The target is the phosphocarrier protein HPr from a Bacillota bacterium, with this sequence: MRMKEFTMRITNETGLHARPAARVVILATKFKSQIYALKDGEKADLKSLLALLSLGICQNDQITIRAEGKDENRAVKLITMLLNELNQQ

The starting binder is a nanobody of 114 residues: DVQLQESGGGLVQAGGSLRLSCAASGSIVSMIIVGWWRQAPGKEREFVARILLAELIKLADSVKGRFTISIDSAENTLALQMNRLKPEDTAVYYCFAADLGDYWGQGTQVTVSS

Backbone model:
Amino acid sequence: MRMKEFTMRITNETGLHARPAARVVILATKFKSQIYALKDGEKADLKSLLALLSLGICQNDQITIRAEGKDENRAVKLITMLLNELNQQ
Amino acid sequence: DVQLQESGGGLVQAGGSLRLSCAASGSIVSMIIVGWWRQAPGKEREFVARILLAELIKLADSVKGRFTISIDSAENTLALQMNRLKPEDTAVYYCFAADLGDYWGQGTQVTVSS
């Protein structure tokens, strides 16, 4: 089964709070793949703002972005680019 | 497929200004990334500036304070305002856009004379 993952640390002072989380969800919905954020064994649908916020991603948390589908590589690439940009705010 | 066409390149003396424009066949504001890359003779293509999700701007360190990137949504164009140009800015400048695919323009030559 094909899937693509990337693991990174969230370094933004306030973590993935509502505004940066909303931007991640907006980007994720542009892809056909199923996309998840994984933290400490918990999984959240990256196309659901409530699911992502419920994961409680804070500064210095390590998360994995997982995508499964025909555009999985592009999804992971662009979502990690956004997360890296958000880390610098 | 989105088609991109650059304009505004030319010859300018050091210290001068140029404004590049990129017309697109698809909606620029709906692209995930829009931006500018450049390639000098004998060098690899390098990042200049981009806008992510029509909102988040990033500029290469070598052009910060001198270049400004913007979208004109009414004209559906991407612009690069280049001020205080240096000979090292001499390159072919390429418009770039990405959504589910990557799209490149044909490039426009910028030549900065000393």

The site is mostly helical. The target offers a hydrophobic patch of Leu27, Phe31, Leu78, Met81 and Leu82, along with the charged Arg23, Lys30, Arg74 and Glu85. The binder's CDR1 and CDR2 loops cover the patch, CDR2 also pairs with nearby charges, and CDR3 holds the target's Arg74. Residues are numbered sequentially along each chain, not by an antibody scheme. Every structure and outcome here is a computed prediction, and no binding has been measured.

Each step alters the incumbent, meaning the best design so far, and its replacements carry forward only if they improve on it.

True or false: the I33F variant is predicted to bind less tightly than the starting design? True, and by a wide margin. Ile33 in CDR1 rests against the target's Met81, whereas with phenylalanine the binder has no reliable placement. The rigid ring probably needs more room than this spot allows.

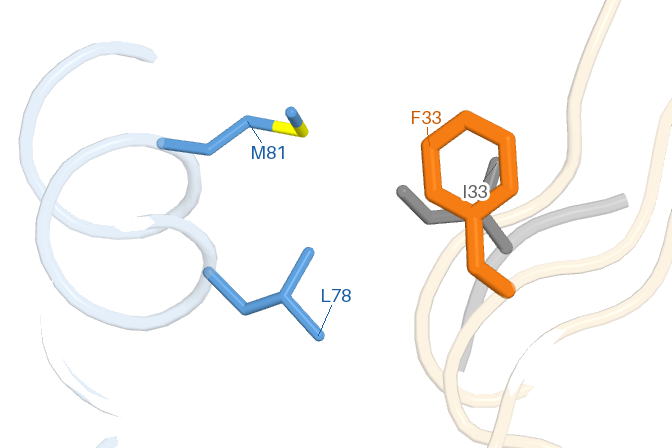
I33F beside the target's Leu78 and Met81, with the old side chain in gray, the new one in orange and target residues in blue. These views use one predicted model apiece and draw its polar contacts as dashes; some don't hold up in repeat predictions, and the text doesn't count them.

Could you say whether I32L, L53I and G101P together favor binding? No, they are predicted to be very unfavorable. The binder's Ile32 lies against the target's Leu27, Lys30, Phe31 and Leu78, its Leu53 meets Leu27 and Leu82, and its Gly101 backbone hydrogen-bonds to Arg74. After the replacements, no trustworthy complex emerges. Altered branching could spoil the packing, or proline could distort CDR3, but this step cannot separate the causes.

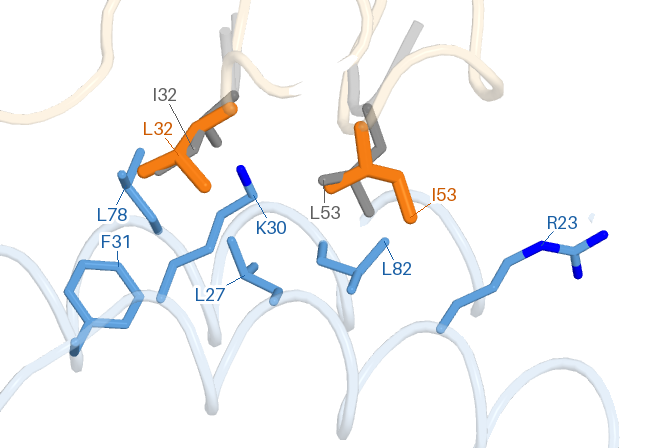
I32L and L53I with the target's Leu27, Phe31, Leu78 and Leu82.

What's the verdict on L53P, G101L and D102T? Unfavorable, with much weaker predicted binding and an uncertain pose. The replacements remove the binder's Leu53 from the hydrophobic patch, take a flexible glycine out of CDR3, and erase the charge that pairs its Asp102 with the target's Arg74. Any of these might be costly.

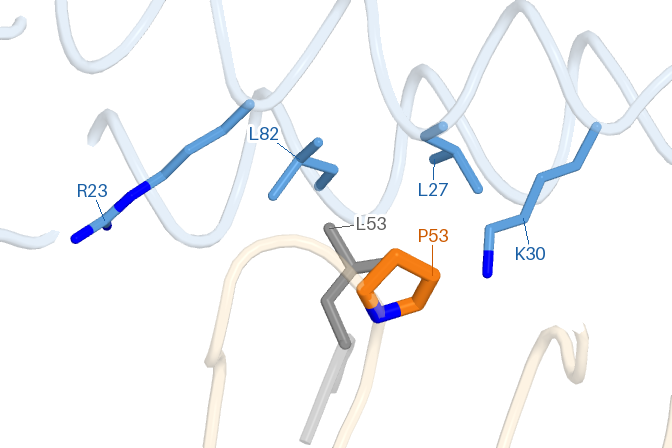
L53P with the target's Arg23, Leu27, Lys30 and Leu82.

True or false: E55D with G101E loosens the predicted binding? False; the modelled binding is tighter, and this variant becomes the incumbent. Glu55 in CDR2 forms salt bridges with the target's Arg19 and Arg23, while the shorter Asp55 keeps only the bridge to Arg23. The binder's Glu101 preserves the backbone hydrogen bond that glycine makes to the target's Arg74. Extra negative charge near that arginine may help, but the contacts do not explain the gain.

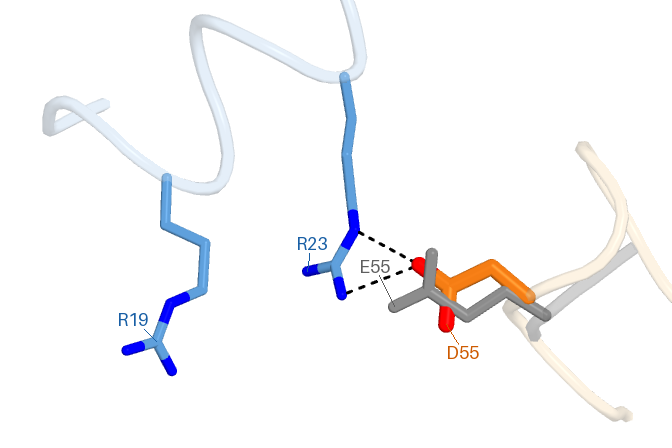
E55D with the target's Arg19 and Arg23.

Would you call R50F, D55Y and K58R a favorable set? The prediction is strongly unfavorable, and the binder cannot be placed with confidence. In the incumbent, Arg50 pairs with the target's Glu85, Lys58 grazes that same residue, and Asp55 pairs with the target's Arg23. Uncharged rings at positions 50 and 55 cannot form these salt bridges, a plausible reason for the decline.

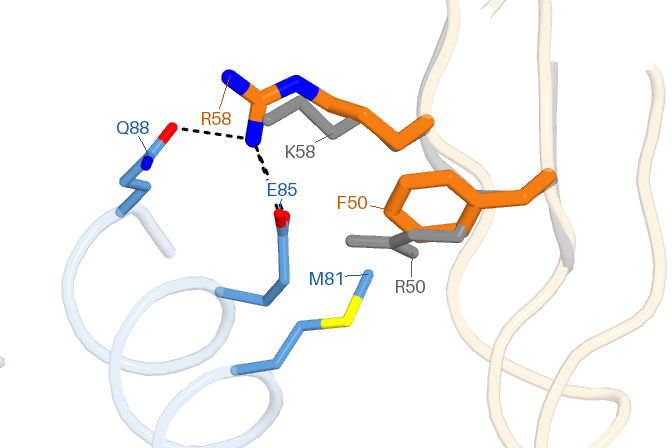
R50F and K58R with the target's Met81, Glu85 and Gln88.

How does L53Y fare? Predicted binding is far weaker. The incumbent's Leu53, in CDR2, nestles among the target's Arg23, Leu27 and Leu82, and tyrosine leaves no dependable docking. Because this replacement stands alone, it suggests that a large ring with a polar tip fits poorly where leucine sits.

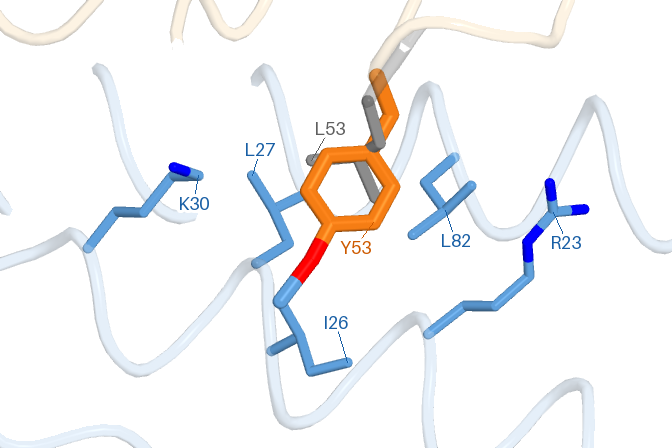
L53Y with the target's Arg23, Ile26, Leu27 and Leu82.

True or false: D55W, E101S and D102N together weaken predicted binding? True, severely, and the pose becomes unreliable. The incumbent's Asp55 and Asp102 form salt bridges with the target's Arg23 and Arg74 respectively, and its Glu101 holds Arg74 through the backbone. Each replacement removes a negative charge, which probably suits these arginines poorly, though tryptophan's bulk could also contribute.

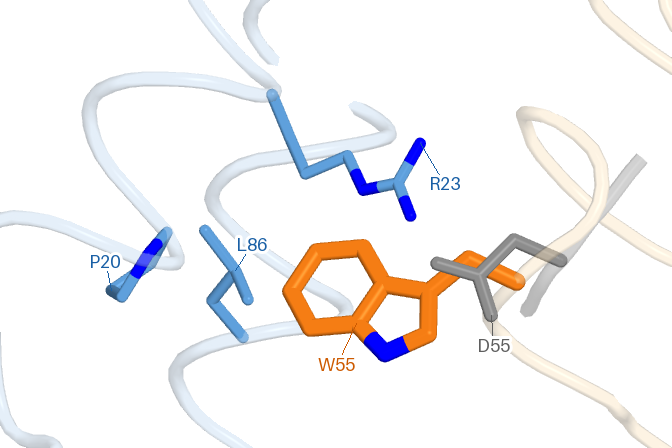
D55W with the target's Pro20, Arg23 and Leu86.

Is L53V a favorable replacement? No, it is predicted to be unfavorable. The binder's Leu53 reaches the target's Arg23, Leu27 and Leu82, but Val53 reaches only Leu27. Valine is still hydrophobic but is a carbon shorter, so this position appears to need reach as well as a nonpolar surface.

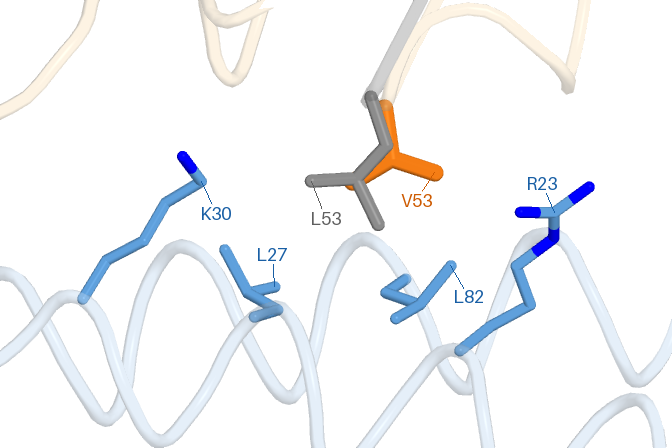
L53V with the target's Arg23, Leu27, Lys30 and Leu82.

What's the verdict on R50K, I57R and L100I? Unfavorable, with weaker computed binding. In CDR2, Lys50 keeps the salt bridge to the target's Glu85, and Lys58 now leans on that glutamate and pairs with it too. Ile57's faint contact there disappears with arginine. In CDR3, Ile100 retains the backbone bond to the target's Arg74 but loses leucine's packing against Phe31. An added salt bridge thus does not guarantee a better design.

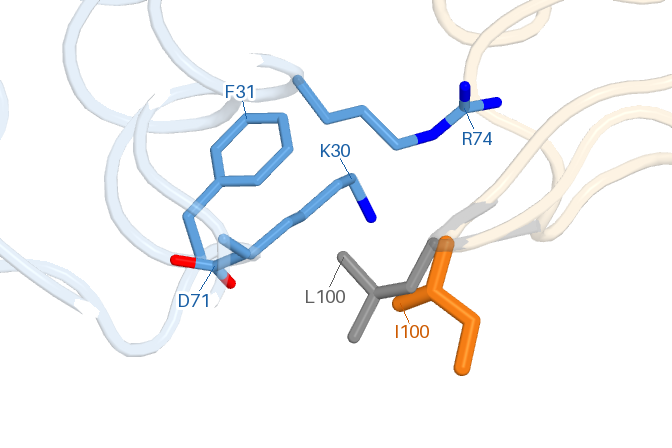
L100I with the target's Lys30, Phe31, Asp71 and Arg74.

True or false: A98P is expected to bind less tightly than the incumbent? True, far less tightly, with no credible pose. The binder's Ala98 only brushes the target's Arg74, but it comes just before the CDR3 stretch whose backbone holds that arginine. Proline restricts backbone angles and lacks an amide hydrogen, so it may disturb the loop's shape.

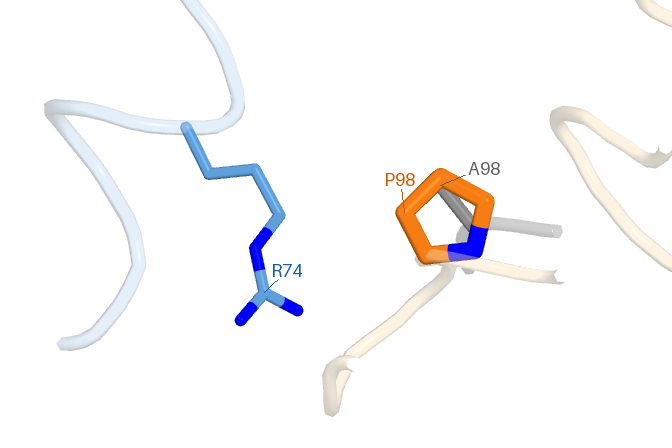
A98P with the target's Arg74.

Do D55R, A98V and D102N favor binding? No, the prediction is much worse. At binder position 55, the salt bridge to the target's Arg23 gives way to a glancing contact between like charges. Asn102 offers the target's Arg74 a hydrogen bond in place of a salt bridge, and Val98 merely skims Arg74 and Leu78. The binder's Leu100 also loses its packing against the target's Phe31. Lost charge pairing is a likely cause, though no replacement is isolated.

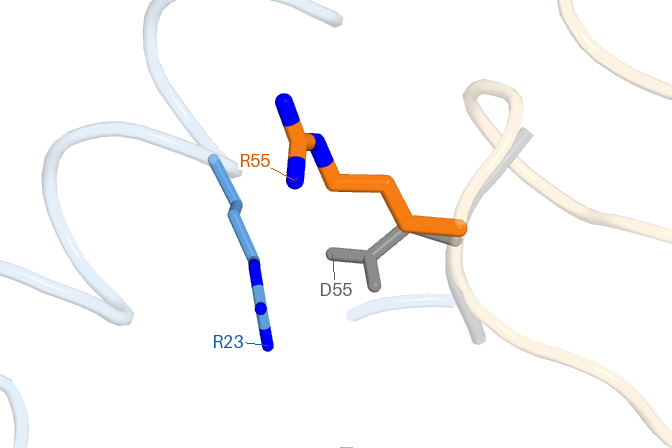
D55R with the target's Arg23.

How does the pair D55Y and E101A come out? Modelled binding is weaker. The binder's Tyr55 lies against the target's Arg23 without aspartate's salt bridge, while Ala101 keeps the backbone bond to the target's Arg74. The contacts therefore point toward position 55, although the pair alone cannot settle it.

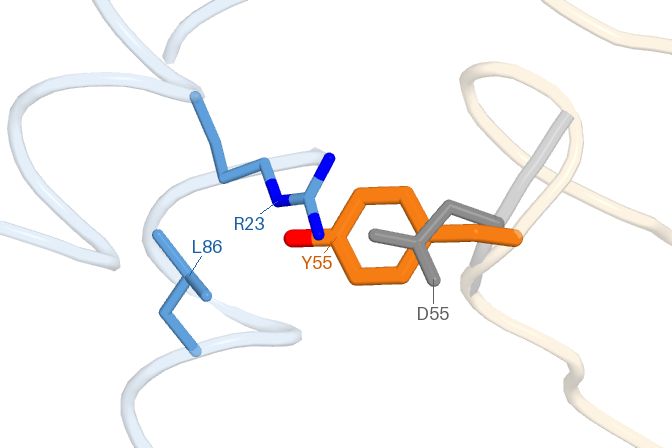
D55Y with the target's Arg23 and Leu86.

True or false: D99W lowers the predicted affinity? True. Like Asp99, the binder's Trp99 hydrogen-bonds to the target's Arg74 through its backbone, and it adds packing against the target's Lys30. These contacts do not account for the decline. Losing a negative charge near basic residues may outweigh what the ring adds.

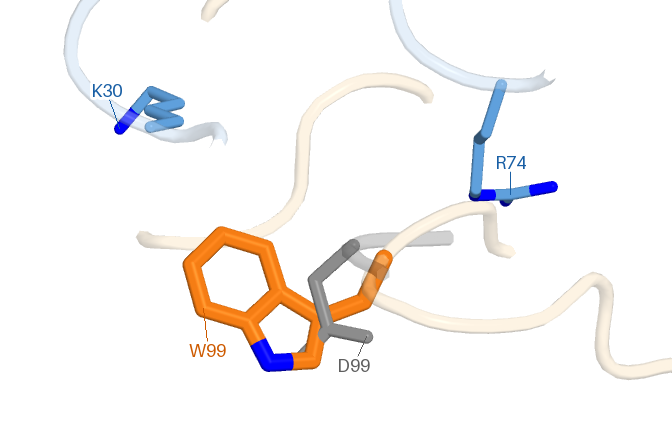
D99W with the target's Lys30 and Arg74.

Could you say whether D55N is favorable? It is predicted to be strongly unfavorable. The binder's Asn55 still hydrogen-bonds to the target's Arg23, but the salt bridge is gone. Asparagine is nearly the same size and shape as aspartate, so this comparison is good evidence that the charge itself matters.

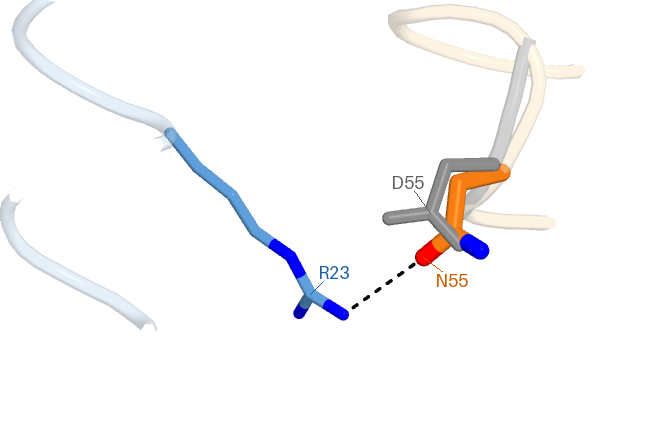
D55N with the target's Arg23.

What's the verdict on M31I, D55E and E101G? Indifferent, with no real change in predicted binding, so the incumbent stays. Binder position 31 has no lasting target contact with either side chain. Glu55 keeps the salt bridge to the target's Arg23, and Gly101 keeps the backbone bond to its Arg74. This step undoes E55D and G101E without a clear penalty, so either M31I compensates or that earlier gain deserves some caution.

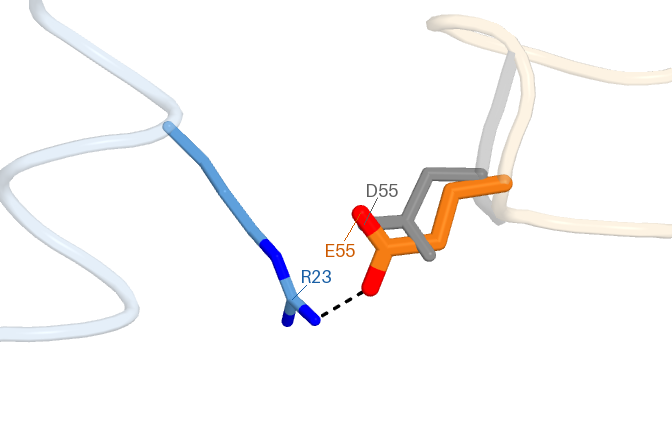
D55E with the target's Arg23.

True or false: D55Y on its own weakens modelled binding? True. The binder's tyrosine again trades a salt bridge for packing against the target's Arg23, showing that this replacement is costly without E101A. The penalty is smaller than with asparagine, perhaps because the ring's contact partly makes up for the missing charge.

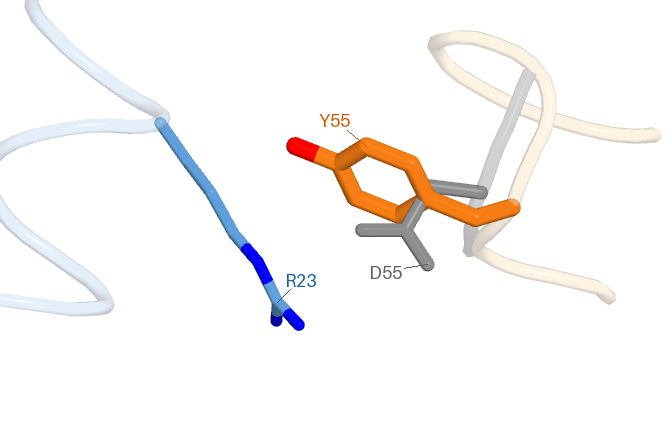
D55Y with the target's Arg23.

Is E101Q a favorable replacement? It is predicted to be neutral, and it is not carried forward. The binder's Glu101 and Gln101 both hold the target's Arg74 through the backbone, which needs no side-chain charge. That may be why swapping an acid for its amide matters so little here and so much at position 55.

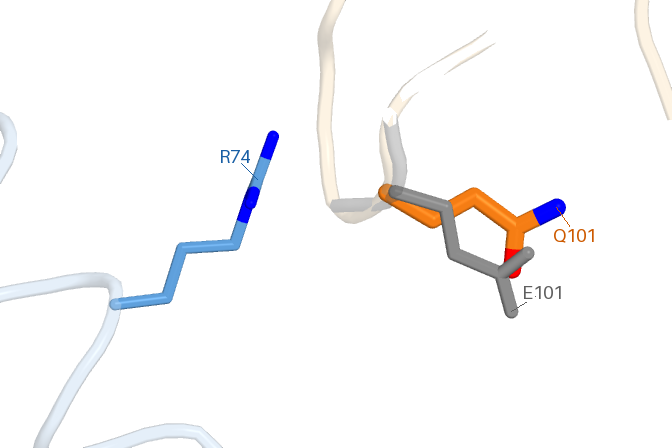
E101Q with the target's Arg74.

How do V29A, A98I and L100A fare together? Favorably: predicted binding is stronger, and this variant becomes the incumbent. Where the binder's Ala98 only grazes the target's Arg74, Ile98 settles against the target's Leu78. Ala100 gives up leucine's contact with the target's Phe31 but retains the backbone bond to Arg74, and binder position 29 makes no persistent contact before or after. The new hydrophobic packing is a plausible source of the gain, but the credit belongs to the set.

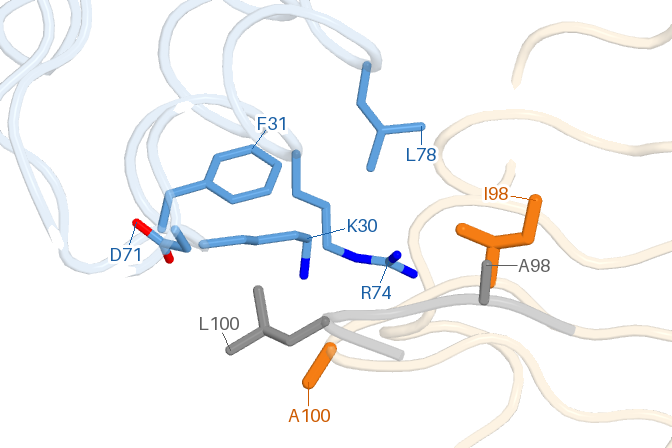
L100A and A98I with the target's Phe31, Arg74 and Leu78.

True or false: L52F is predicted to bind less tightly than this incumbent? False; computed binding is tighter, and the replacement is kept. Leu52 in CDR2 touches the target's Met81, Leu82 and Glu85, whereas Phe52 touches Leu27, Met81 and Leu82. The broader ring seems to suit this more hydrophobic set of partners, even though the binder's Ile33 loses its own contact with Met81.

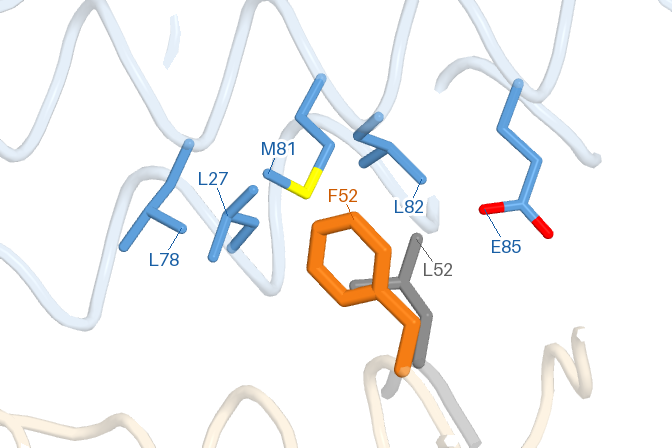
L52F with the target's Leu27, Leu78, Met81, Leu82 and Glu85.

That variant is the best design overall, carrying V29A, L52F, E55D, A98I, L100A and G101E. Its interface is modelled with confidence, and it is predicted to bind far better than the starting design.

Its sequence is: DVQLQESGGGLVQAGGSLRLSCAASGSIASMIIVGWWRQAPGKEREFVARIFLADLIKLADSVKGRFTISIDSAENTLALQMNRLKPEDTAVYYCFAIDAEDYWGQGTQVTVSS

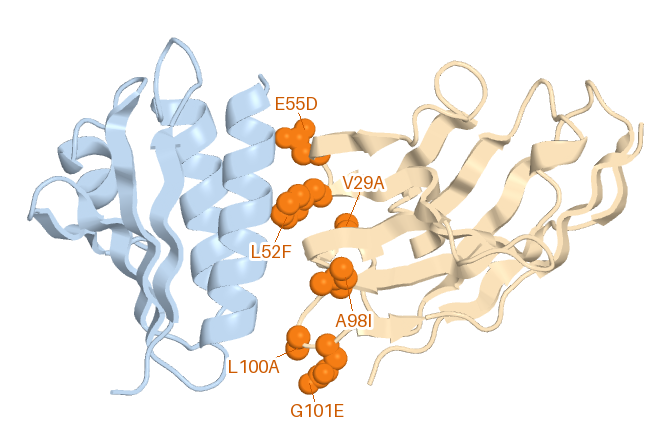
The whole final complex, with the target in pale blue, the binder in pale orange and side chains that differ from the start as orange spheres.

For this target, the predictions favor a closely fitted hydrophobic center. The binder's Ile32 covers the target's Leu27, Lys30, Phe31 and Leu78, and its Phe52 and Leu53 share Leu27 and Leu82, with the ring also reaching Met81. Shape matters at each position: an aromatic ring helps at 52, but those tried at 33 and 53 do great harm, and valine seems too short at 53. Isoleucine at 98 extends the packing against the target's Leu78, although its benefit is seen only alongside other replacements.

Around that center, the predictions favor complementary charges. The clearest need is an acidic side chain at binder position 55, facing the target's Arg23. The best design also keeps Arg50 against the target's Glu85 and Asp102 against its Arg74, though neither is tested alone. The CDR3 backbone from 99 to 101 holds Arg74 as well, with some freedom of side chain at 101, and the binder's Ser30 makes a backbone hydrogen bond to the target's Lys30. The predictions argue against proline at 98, tryptophan at 99, and giving up the negative charge at 55 for packing or a neutral hydrogen bond.